Mutating an antibody against a Bradyrhizobium DUF1918 protein

The surface covered by this antibody was a patch of strands and loops on a DUF1918 domain-containing protein from Bradyrhizobium. One part mixed aromatic, aliphatic and polar side chains around a turn between two strands. The other was mostly acidic, with histidines set among aspartates and a glutamate. The binder was an Fv, the paired variable domains of a heavy and a light chain.

Target sequence: MTKYSPNEKVIVRYIDNARYPARIVRLEPRAADHHPDDGDSYLVRWDPRDPNIPETYVAHEENIQRYK

Starting antibody: VH: QVQLQQSGAELVRPGVSVRISCKGSGYTFTEYYIHWVKQSHAKSLEWIGVIDPESGVARFNQKFTGKATMTVDKSSSTAYMELARLTSEDSAIYYCARSTEGRMDYWGQGTSVTVSS VL: DIVMTQSHKFMSTSVGDRVSITCKASQDLLHYLAWYQQKPGQSPKLLIYWISRRHTGVPDRFTGSGSGTDYTLTISSVQAEDLALYYCQQSLGSPTTFGGGTKLEIK

Modelled complex:
């Protein structure tokens, strides 16, 4: 059972540590070279969309936070 | 072995632009972000920004918006930063560093930029 | 911006001593705190991430601790090669910011 479910609303820390709303798309398989302390990764889709950045982003789970 | 190799020292006049390169080797270049960090003569460290080599998207410290731009050439595993319209305040050592999850685990050797009249 | 303060710019110690370098943040960092070592003539090197996790290859004499706004890097038995600048860094907010650095000198 994964920590996040598809379409779940989340807040995601992007590459600059700024936080943006998104939705979970799916669990993303870990690359073989990832550090053991890195948890699962998820493909997220930004919601609302910013047309100047890619539609989706692969986020590590500790950069993901549920809405309250 | 992970290595980030930066281009050589730059001595330039005020008003000129400079481009610094950072070539990654020993890892899958597109799986890690590349940060750029300025180290002043007083040894303070300032984050300039970060680029995702896979998408080419860069994000900047607001202080460096309009000063720095960043690009990547995936085929050569090389990141670039350009510093525009240099002044003496831009004289510093500039580092690239790769990261995962906000930690900069490997750094380039640094590129000294000296701006003199 | 989250301000990172290292109150001691210089610290002097002897081989074999225990030394603690402190870092104070302007807000709770949760676990988003790292330490870097910069030896003379070298680039910075990651020592500690997530407050207390040692990066690969870092000797166990380096330990990180703290919570909230107060963080400490401790060297349990200083060696000559530990002469360096030490920086804390927060990665909670944007921009990521560094402390001003603490230079550890060996008497």
């Amino acid at each position: 059972m994964t920590k996040y479910s598809p379409n779940e609303k989340v807040i995601v820390r992007y590459i600059d540590n700024a936080r943006y709303p998104a939705r979970i798309v799916r669990l993303e398989p870990r690359a073989a070279d990832h550090h053991p302390d890195d948890g699962d990764s998820y493909l997220v889709r930004w919601d609302p969309r910013d047309p100047n950045i890619p539609e989706t982003y692969v986020a590590h789970e500790e950069n993901i936070q549920r809405y309250k | 072995q992970v290595q980030l190799q930066q281009s050589g020292a730059e001595l330039v006049r005020p008003g000129v632009s400079v481009r610094i390169s950072c070539k990654g080797s020993g890892y899958t270049f597109t799986e890690y972000y590349i940060h750029w960090v300025k180290q002043s003569h007083a040894k303070s460290l300032e984050w300039i920004g970060v680029i995702d080599p896979e998408s080419g998207v860069a994000r900047f410290n607001q202080k460096f918006t309009g000063k720095a731009t960043m690009t990547v050439d995936k085929s050569s595993s090389t990141a670039y930063m350009e510093l525009a319209r240099l002044t003496s305040e831009d004289s510093a050592i500039y580092y690239c560093a790769r990261s995962t999850e906000g930690r900069m685990d490997y750094w380039g050797q640094g590129t000294s930029v000296t701006v003199s009249s | 911006d989250i301000v990172m303060t290292q109150s001691h710019k210089f610290m002097s110690t002897s081989v074999g001593d225990r030394v603690s370098i402190t870092c104070k943040a302007s807000q709770d960092l949760l676990h988003y705190l790292a330490w870097y070592q910069q030896k003379p003539g070298q680039s910075p090197k990651l020592l500690i991430y997530w407050i207390s996790r040692r990066h690969t290859g870092v000797p166990d004499r380096f330990t990180g601790s703290g919570s909230g706004t107060d963080y400490t890097l401790t060297i349990s038995s200083v060696q000559a090669e530990d002469l360096a600048l030490y920086y804390c860094q927060q990665s909670l907010g944007s921009p990521t910011t560094f402390g001003g650095g603490t230079k550890l000198e060996i008497k």

All the structures and effects on binding described here came from a structure prediction model, so they are plausible guesses rather than measurements. Each trial was made from, and compared with, the best design so far, called the reference. Numbering runs sequentially along each chain. Antibody residues are marked heavy-chain or light-chain, and unmarked residues belong to the target.

1. Heavy-chain D52→L replaced a CDR-H2 aspartate that only grazed the target's I15. Predicted affinity was lower. The leucine rested against Y57, but hydrogen bonds from heavy-chain R59 to Y20 and from light-chain H31 to E62 disappeared. The added nonpolar contact apparently did not repay the disturbance.

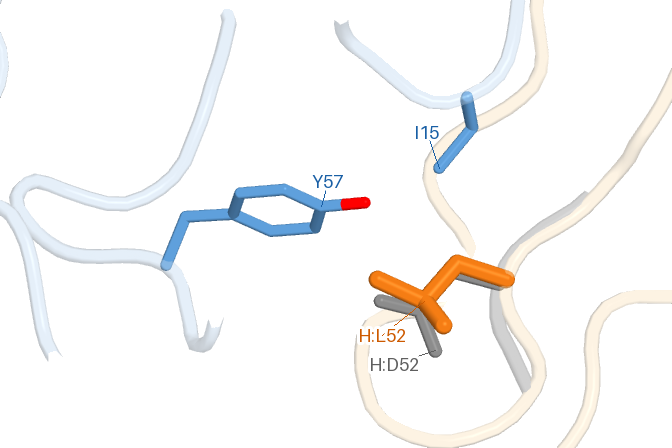
Heavy-chain D52→L beside target I15 and Y57, with the old side chain gray, the new one orange and the target's residues blue. Here and below, any dashes link polar atoms that lie close in one sampled model; the description keeps to bonds found in a majority of the models.

2. Light-chain G93→Q added a side chain where the CDR-L3 backbone hydrogen-bonded to N17. Computed binding went down. The variant had no reliable placement on the target, so the cause was uncertain, though the loop may have needed glycine's small size or flexibility.

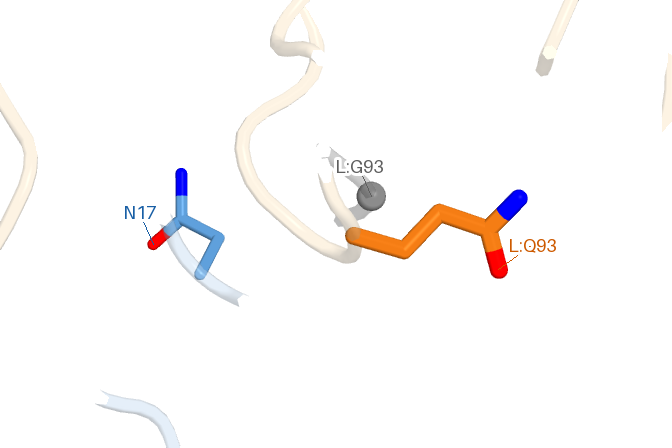
Light-chain G93→Q beside target N17.

3. Heavy-chain R59→L / heavy-chain T100→H / light-chain R53→Y changed three loops. The first arginine had lain against Y14, I15 and D16, with a salt bridge to D16 and a hydrogen bond to Y20. The threonine had brushed D38, and the second arginine had paired with D37. The combination was expected to hurt. Its bound geometry was unclear, and although removing two salt bridges was a plausible cause, no single mutation could be blamed.

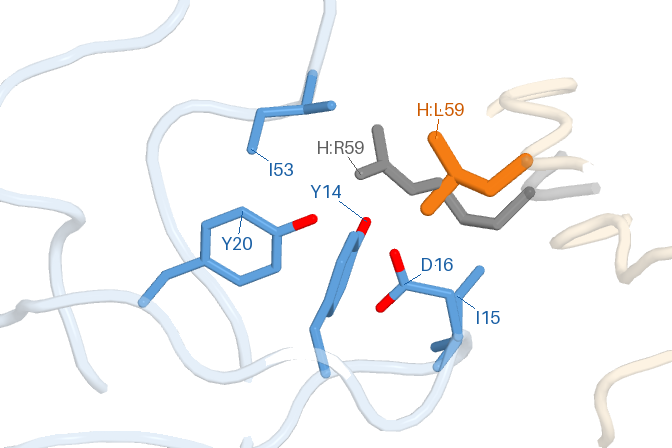
Heavy-chain R59→L with target Y14, I15, D16, Y20 and I53.

4. Heavy-chain Y32→F / light-chain R53→G / light-chain G93→K altered residues that had, respectively, skimmed D33, formed a salt bridge with D37 and bonded through the backbone to N17. Predicted affinity was far lower. No dependable structure emerged. The missing charge or a crowded CDR-L3 could have contributed, but the trial did not separate them.

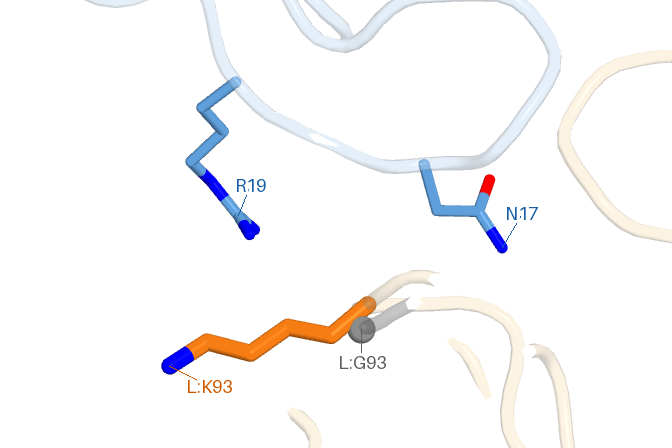
Light-chain G93→K, overlaid on the earlier design's pose, with target N17 and R19.

5. Heavy-chain E101→N swapped an acid for a shorter, neutral amide in CDR-H3. The glutamate had hydrogen-bonded to H60 while pressing against D38 and E62, both negative like itself. Computed binding went up sharply, and this became the reference. The asparagine stayed against H60 and made hydrogen bonds to D38, E62 and N63. Heavy-chain R103 gained contact with H35, although light-chain H31 lost its bond to E62. The likely benefit was replacing charge repulsion with a group able to donate hydrogen bonds to acids.

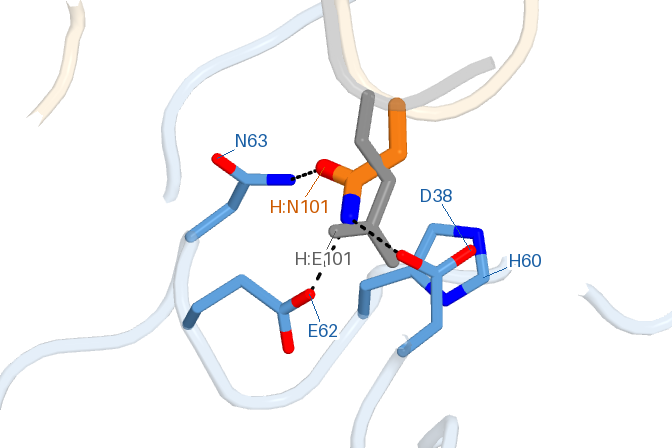
Heavy-chain E101→N among target D38, H60, E62 and N63.

6. Heavy-chain N101→L put a similarly sized hydrocarbon in place of the amide bonded to D38, E62 and N63. This was expected to hurt badly. Leucine still touched D38 and H60, but its side chain could make no hydrogen bonds. It probably shielded polar groups from water without offering them a partner.

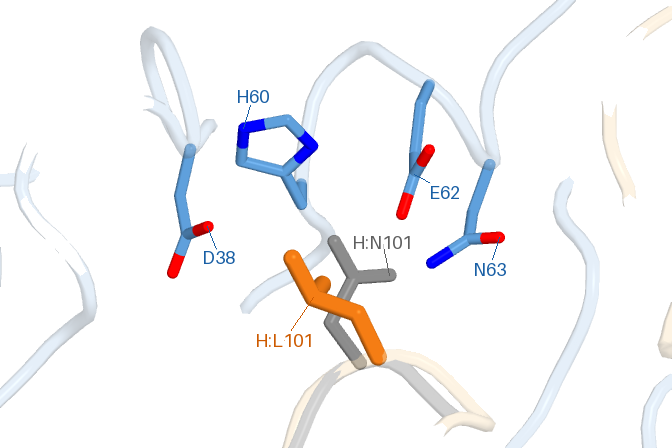
Heavy-chain N101→L among target D38, H60, E62 and N63.

7. Heavy-chain R103→Y replaced the CDR-H3 arginine that leaned on H35 and formed a salt bridge with D38. Predicted affinity came out much lower. The tyrosine's contacts could not be established, but a neutral ring was presumably a poor substitute for a positive charge beside this acidic loop.

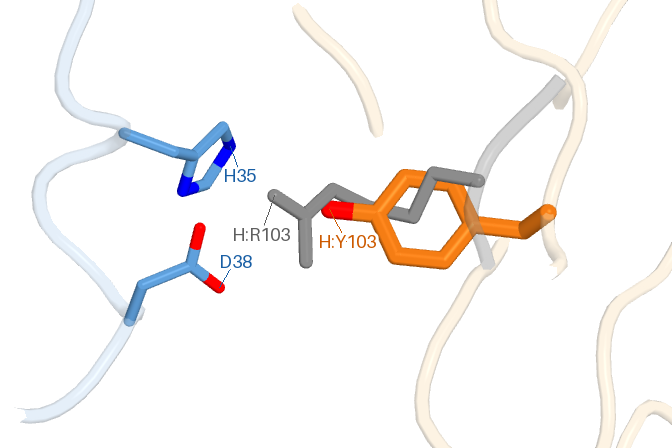
Heavy-chain R103→Y, overlaid on the earlier design's pose, with target H35 and D38.

8. Heavy-chain T28→Y / Y33→W / N101→L changed a threonine that grazed D33, a tyrosine that touched I15 and hydrogen-bonded to Y57, and the asparagine bonded to D38, E62 and N63. Computed binding went down steeply. The new tyrosine hardly reached A32, the tryptophan kept I15 without the Y57 bond, and the leucine offered only packing. That leucine had been very costly alone in trial 6 and may have explained much of the drop.

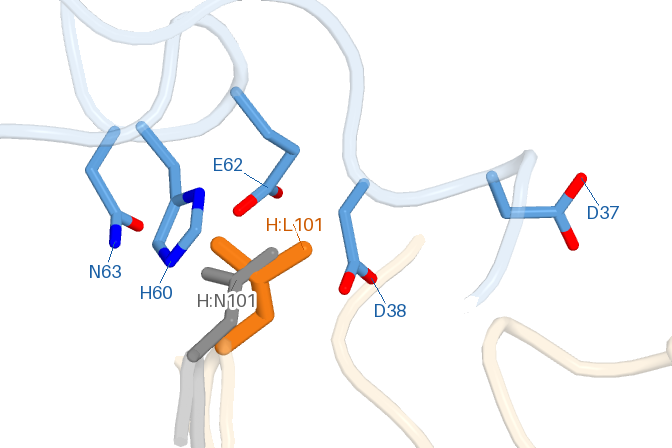
Heavy-chain N101→L with target D37, D38, H60, E62 and N63.

9. Light-chain S94→E replaced a CDR-L3 serine that hydrogen-bonded to the backbone of D16 and nestled against N17 and A18. The mutation was expected to hurt greatly. There was no trustworthy pose to inspect. A longer, negative side chain may have crowded the turn or been repelled by D16.

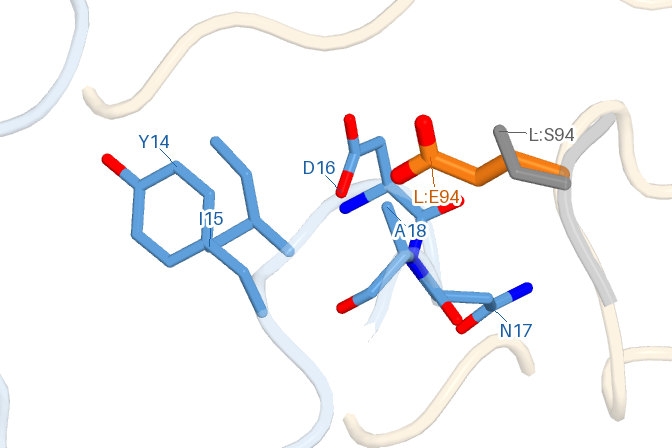
Light-chain S94→E, overlaid on the earlier design's pose, with target Y14, I15, D16, N17 and A18.

10. Heavy-chain N101→R brought a positive charge to the position bonded to D38, E62 and N63. Predicted affinity was lower. Arginine formed a salt bridge with E62 and reached the backbone of G39, but the bonds to D38 and N63 were gone, as was the contact of heavy-chain R103 with H35. A compact polar fit seemed to matter more here than opposite charge.

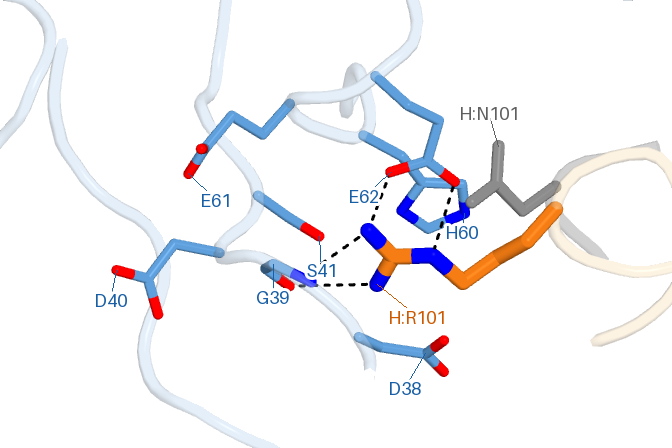
Heavy-chain N101→R with target D38, G39, D40, S41, H60, E61 and E62.

11. Heavy-chain G102→N added an amide at a CDR-H3 position with no consistent target contact. Computed binding went up, and the mutation joined the reference. The asparagine hydrogen-bonded to N17, while light-chain G93 and light-chain S94 lost their contacts with that residue. The new bond may have been worth more than those it displaced.

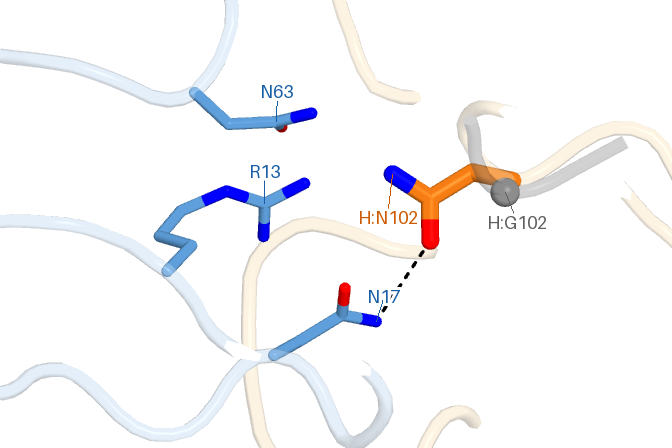
Heavy-chain G102→N near target R13, N17 and N63.

12. Heavy-chain R103→K exchanged one positive side chain for another at the contact with H35 and D38. Predicted affinity was far lower. Lysine kept the D38 salt bridge, but neither it nor light-chain Y49 lay against H35. Together with trial 7, this suggested that the site favored both the charge and the broad, flat end of arginine.

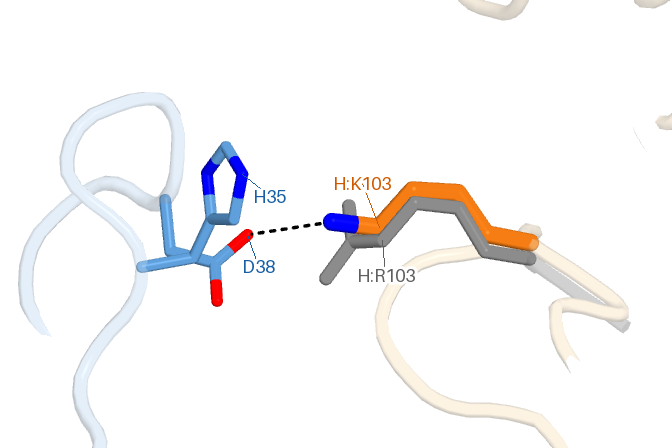
Heavy-chain R103→K beside target H35 and D38.

13. Heavy-chain Y33→F removed the hydroxyl from the CDR-H1 tyrosine that touched I15 and hydrogen-bonded to Y57. The change was expected to hurt. The ring contacted both residues, but the Y57 bond vanished, along with the bond from heavy-chain N102 to N17. The hydroxyl, also absent from tryptophan in trial 8, probably helped hold this region in place.

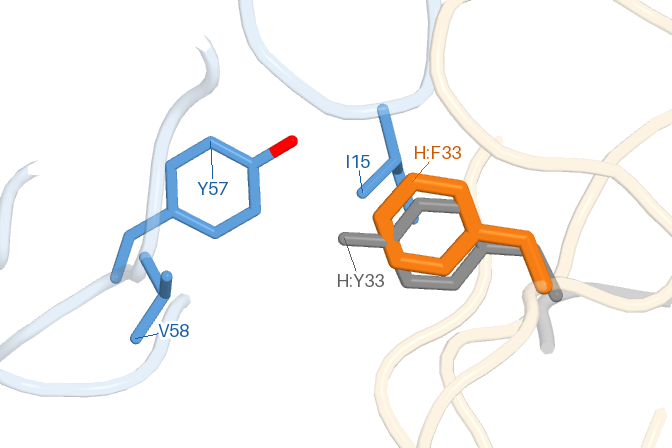
Heavy-chain Y33→F with target I15, Y57 and V58.

14. Light-chain S91→R lengthened a CDR-L3 residue whose backbone bonded to R13 and N17. Computed binding went down. Only the N17 bond survived, and elsewhere heavy-chain Y33 lost its bond to Y57 while heavy-chain N101 traded a bond to D38 for one to Y57. A bulky positive group near R13 may have shifted the interface.

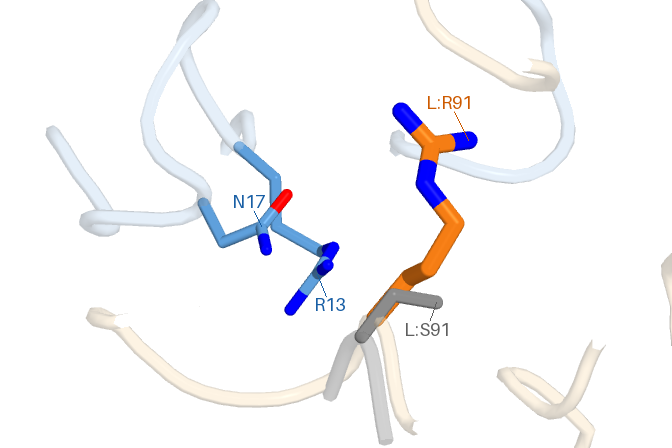
Light-chain S91→R beside target R13 and N17.

15. Light-chain R53→F replaced the CDR-L2 arginine paired with D37. Predicted affinity ended up lower. The ring lay against D37 but could not complement its charge. The salt bridge therefore looked useful, consistent with the combinations that removed it in trials 3 and 4.

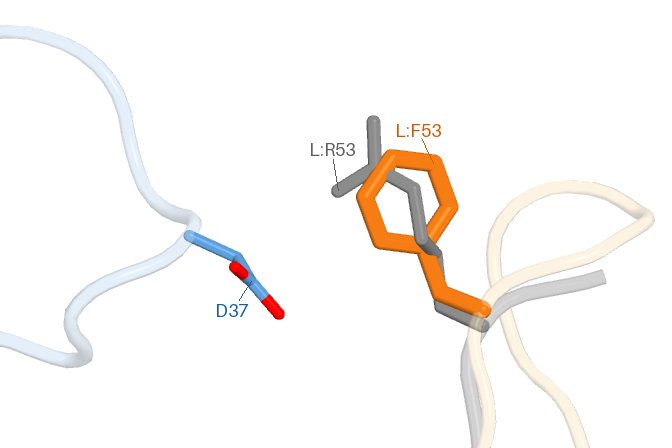
Light-chain R53→F beside target D37.

16. Light-chain Y32→R changed a CDR-L1 tyrosine that rested on R13 and hydrogen-bonded to the backbone of E62. Computed binding was about level, and the reference stayed as it was. Arginine preserved the E62 bond but put a positive charge near R13, which lost its bonds to the CDR-L3 backbone. The contacts did not explain why this cost so little.

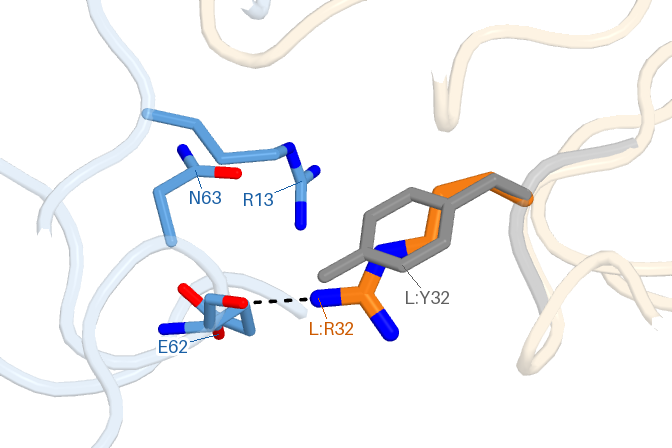
Light-chain Y32→R with target R13, E62 and N63.

17. Heavy-chain S55→N / heavy-chain T100→D / light-chain S91→D altered residues that had, respectively, brushed P54, hydrogen-bonded to H60, and made backbone bonds to R13 and N17. Predicted affinity was higher, and all three were carried forward. Each kept those contacts. Light-chain D91 added a bond to N17, while heavy-chain D100 brought a like charge near D38. N17 also regained its contacts with light-chain G93 and light-chain S94 but lost its bond to heavy-chain N102. A closer fit around N17 may have helped, though no mutation was tested alone.

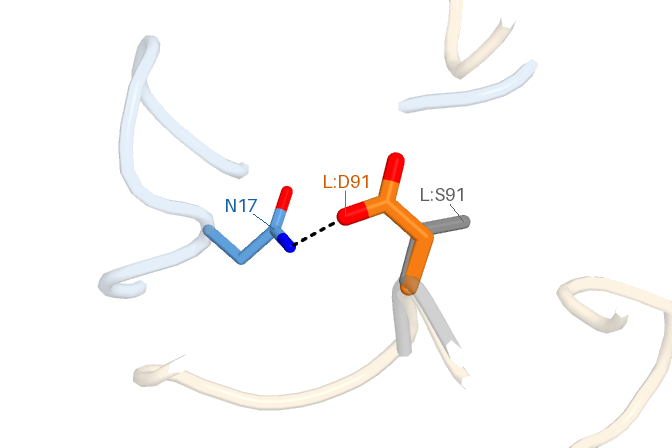
Light-chain S91→D beside target N17.

18. Heavy-chain R59→Q neutralized the CDR-H2 arginine that lay along Y14, I15 and D16, pairing with D16 and hydrogen-bonding to Y20. This was expected to hurt. Glutamine retained the packing but made neither polar link, suggesting that covering this surface was only part of the arginine's contribution.

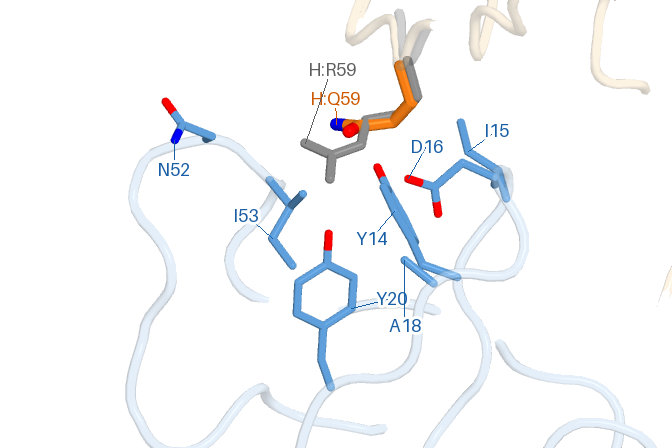
Heavy-chain R59→Q with target Y14, I15, D16, A18, Y20, N52 and I53.

The best design was the reference from trial 17, carrying heavy-chain S55→N / T100→D / E101→N / G102→N and light-chain S91→D. Its predicted affinity was far higher than that of the starting antibody, and its interface was modelled with confidence.

Final antibody: VH: QVQLQQSGAELVRPGVSVRISCKGSGYTFTEYYIHWVKQSHAKSLEWIGVIDPENGVARFNQKFTGKATMTVDKSSSTAYMELARLTSEDSAIYYCARSDNNRMDYWGQGTSVTVSS VL: DIVMTQSHKFMSTSVGDRVSITCKASQDLLHYLAWYQQKPGQSPKLLIYWISRRHTGVPDRFTGSGSGTDYTLTISSVQAEDLALYYCQQDLGSPTTFGGGTKLEIK

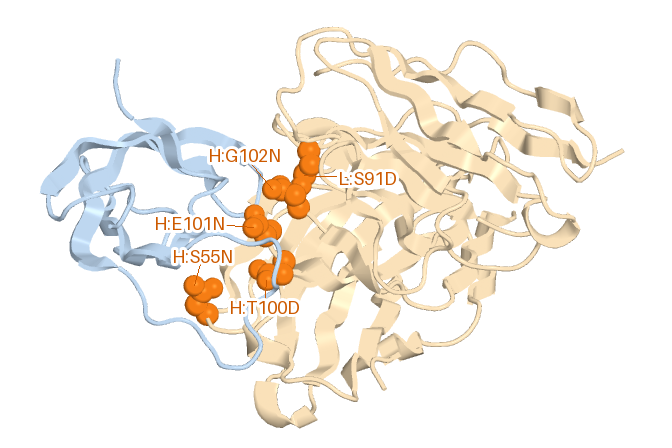
The whole final complex, with the target pale blue, the antibody pale orange and the side chains that differ from the start as orange spheres.

On the acidic side of this target, the predictions favored a compact, neutral hydrogen-bonding residue at heavy-chain 101, where asparagine engaged D38, E62 and N63 and outdid glutamate, leucine and arginine. They favored arginine at heavy-chain 103 for H35 and D38, where even lysine fell far short, and at light-chain 53 for D37.

On the mixed side, they favored packing combined with polar bonds: heavy-chain Y33 against I15 and Y57, and heavy-chain R59 against D16 and its neighbors. Around N17, they preferred to keep light-chain G93 and light-chain S94 small, and rewarded asparagine at heavy-chain 102, although its bond did not persist in the final design. Aspartate at light-chain 91 had support only as part of a combination.

The changes to avoid, by these predictions, were hydrophobic replacements for hydrogen bonds or salt bridges and long side chains at light-chain 91, 93 or 94. Charge had to be judged by position: an acid was disfavored at heavy-chain 101, yet the best design carried one next door at heavy-chain 100.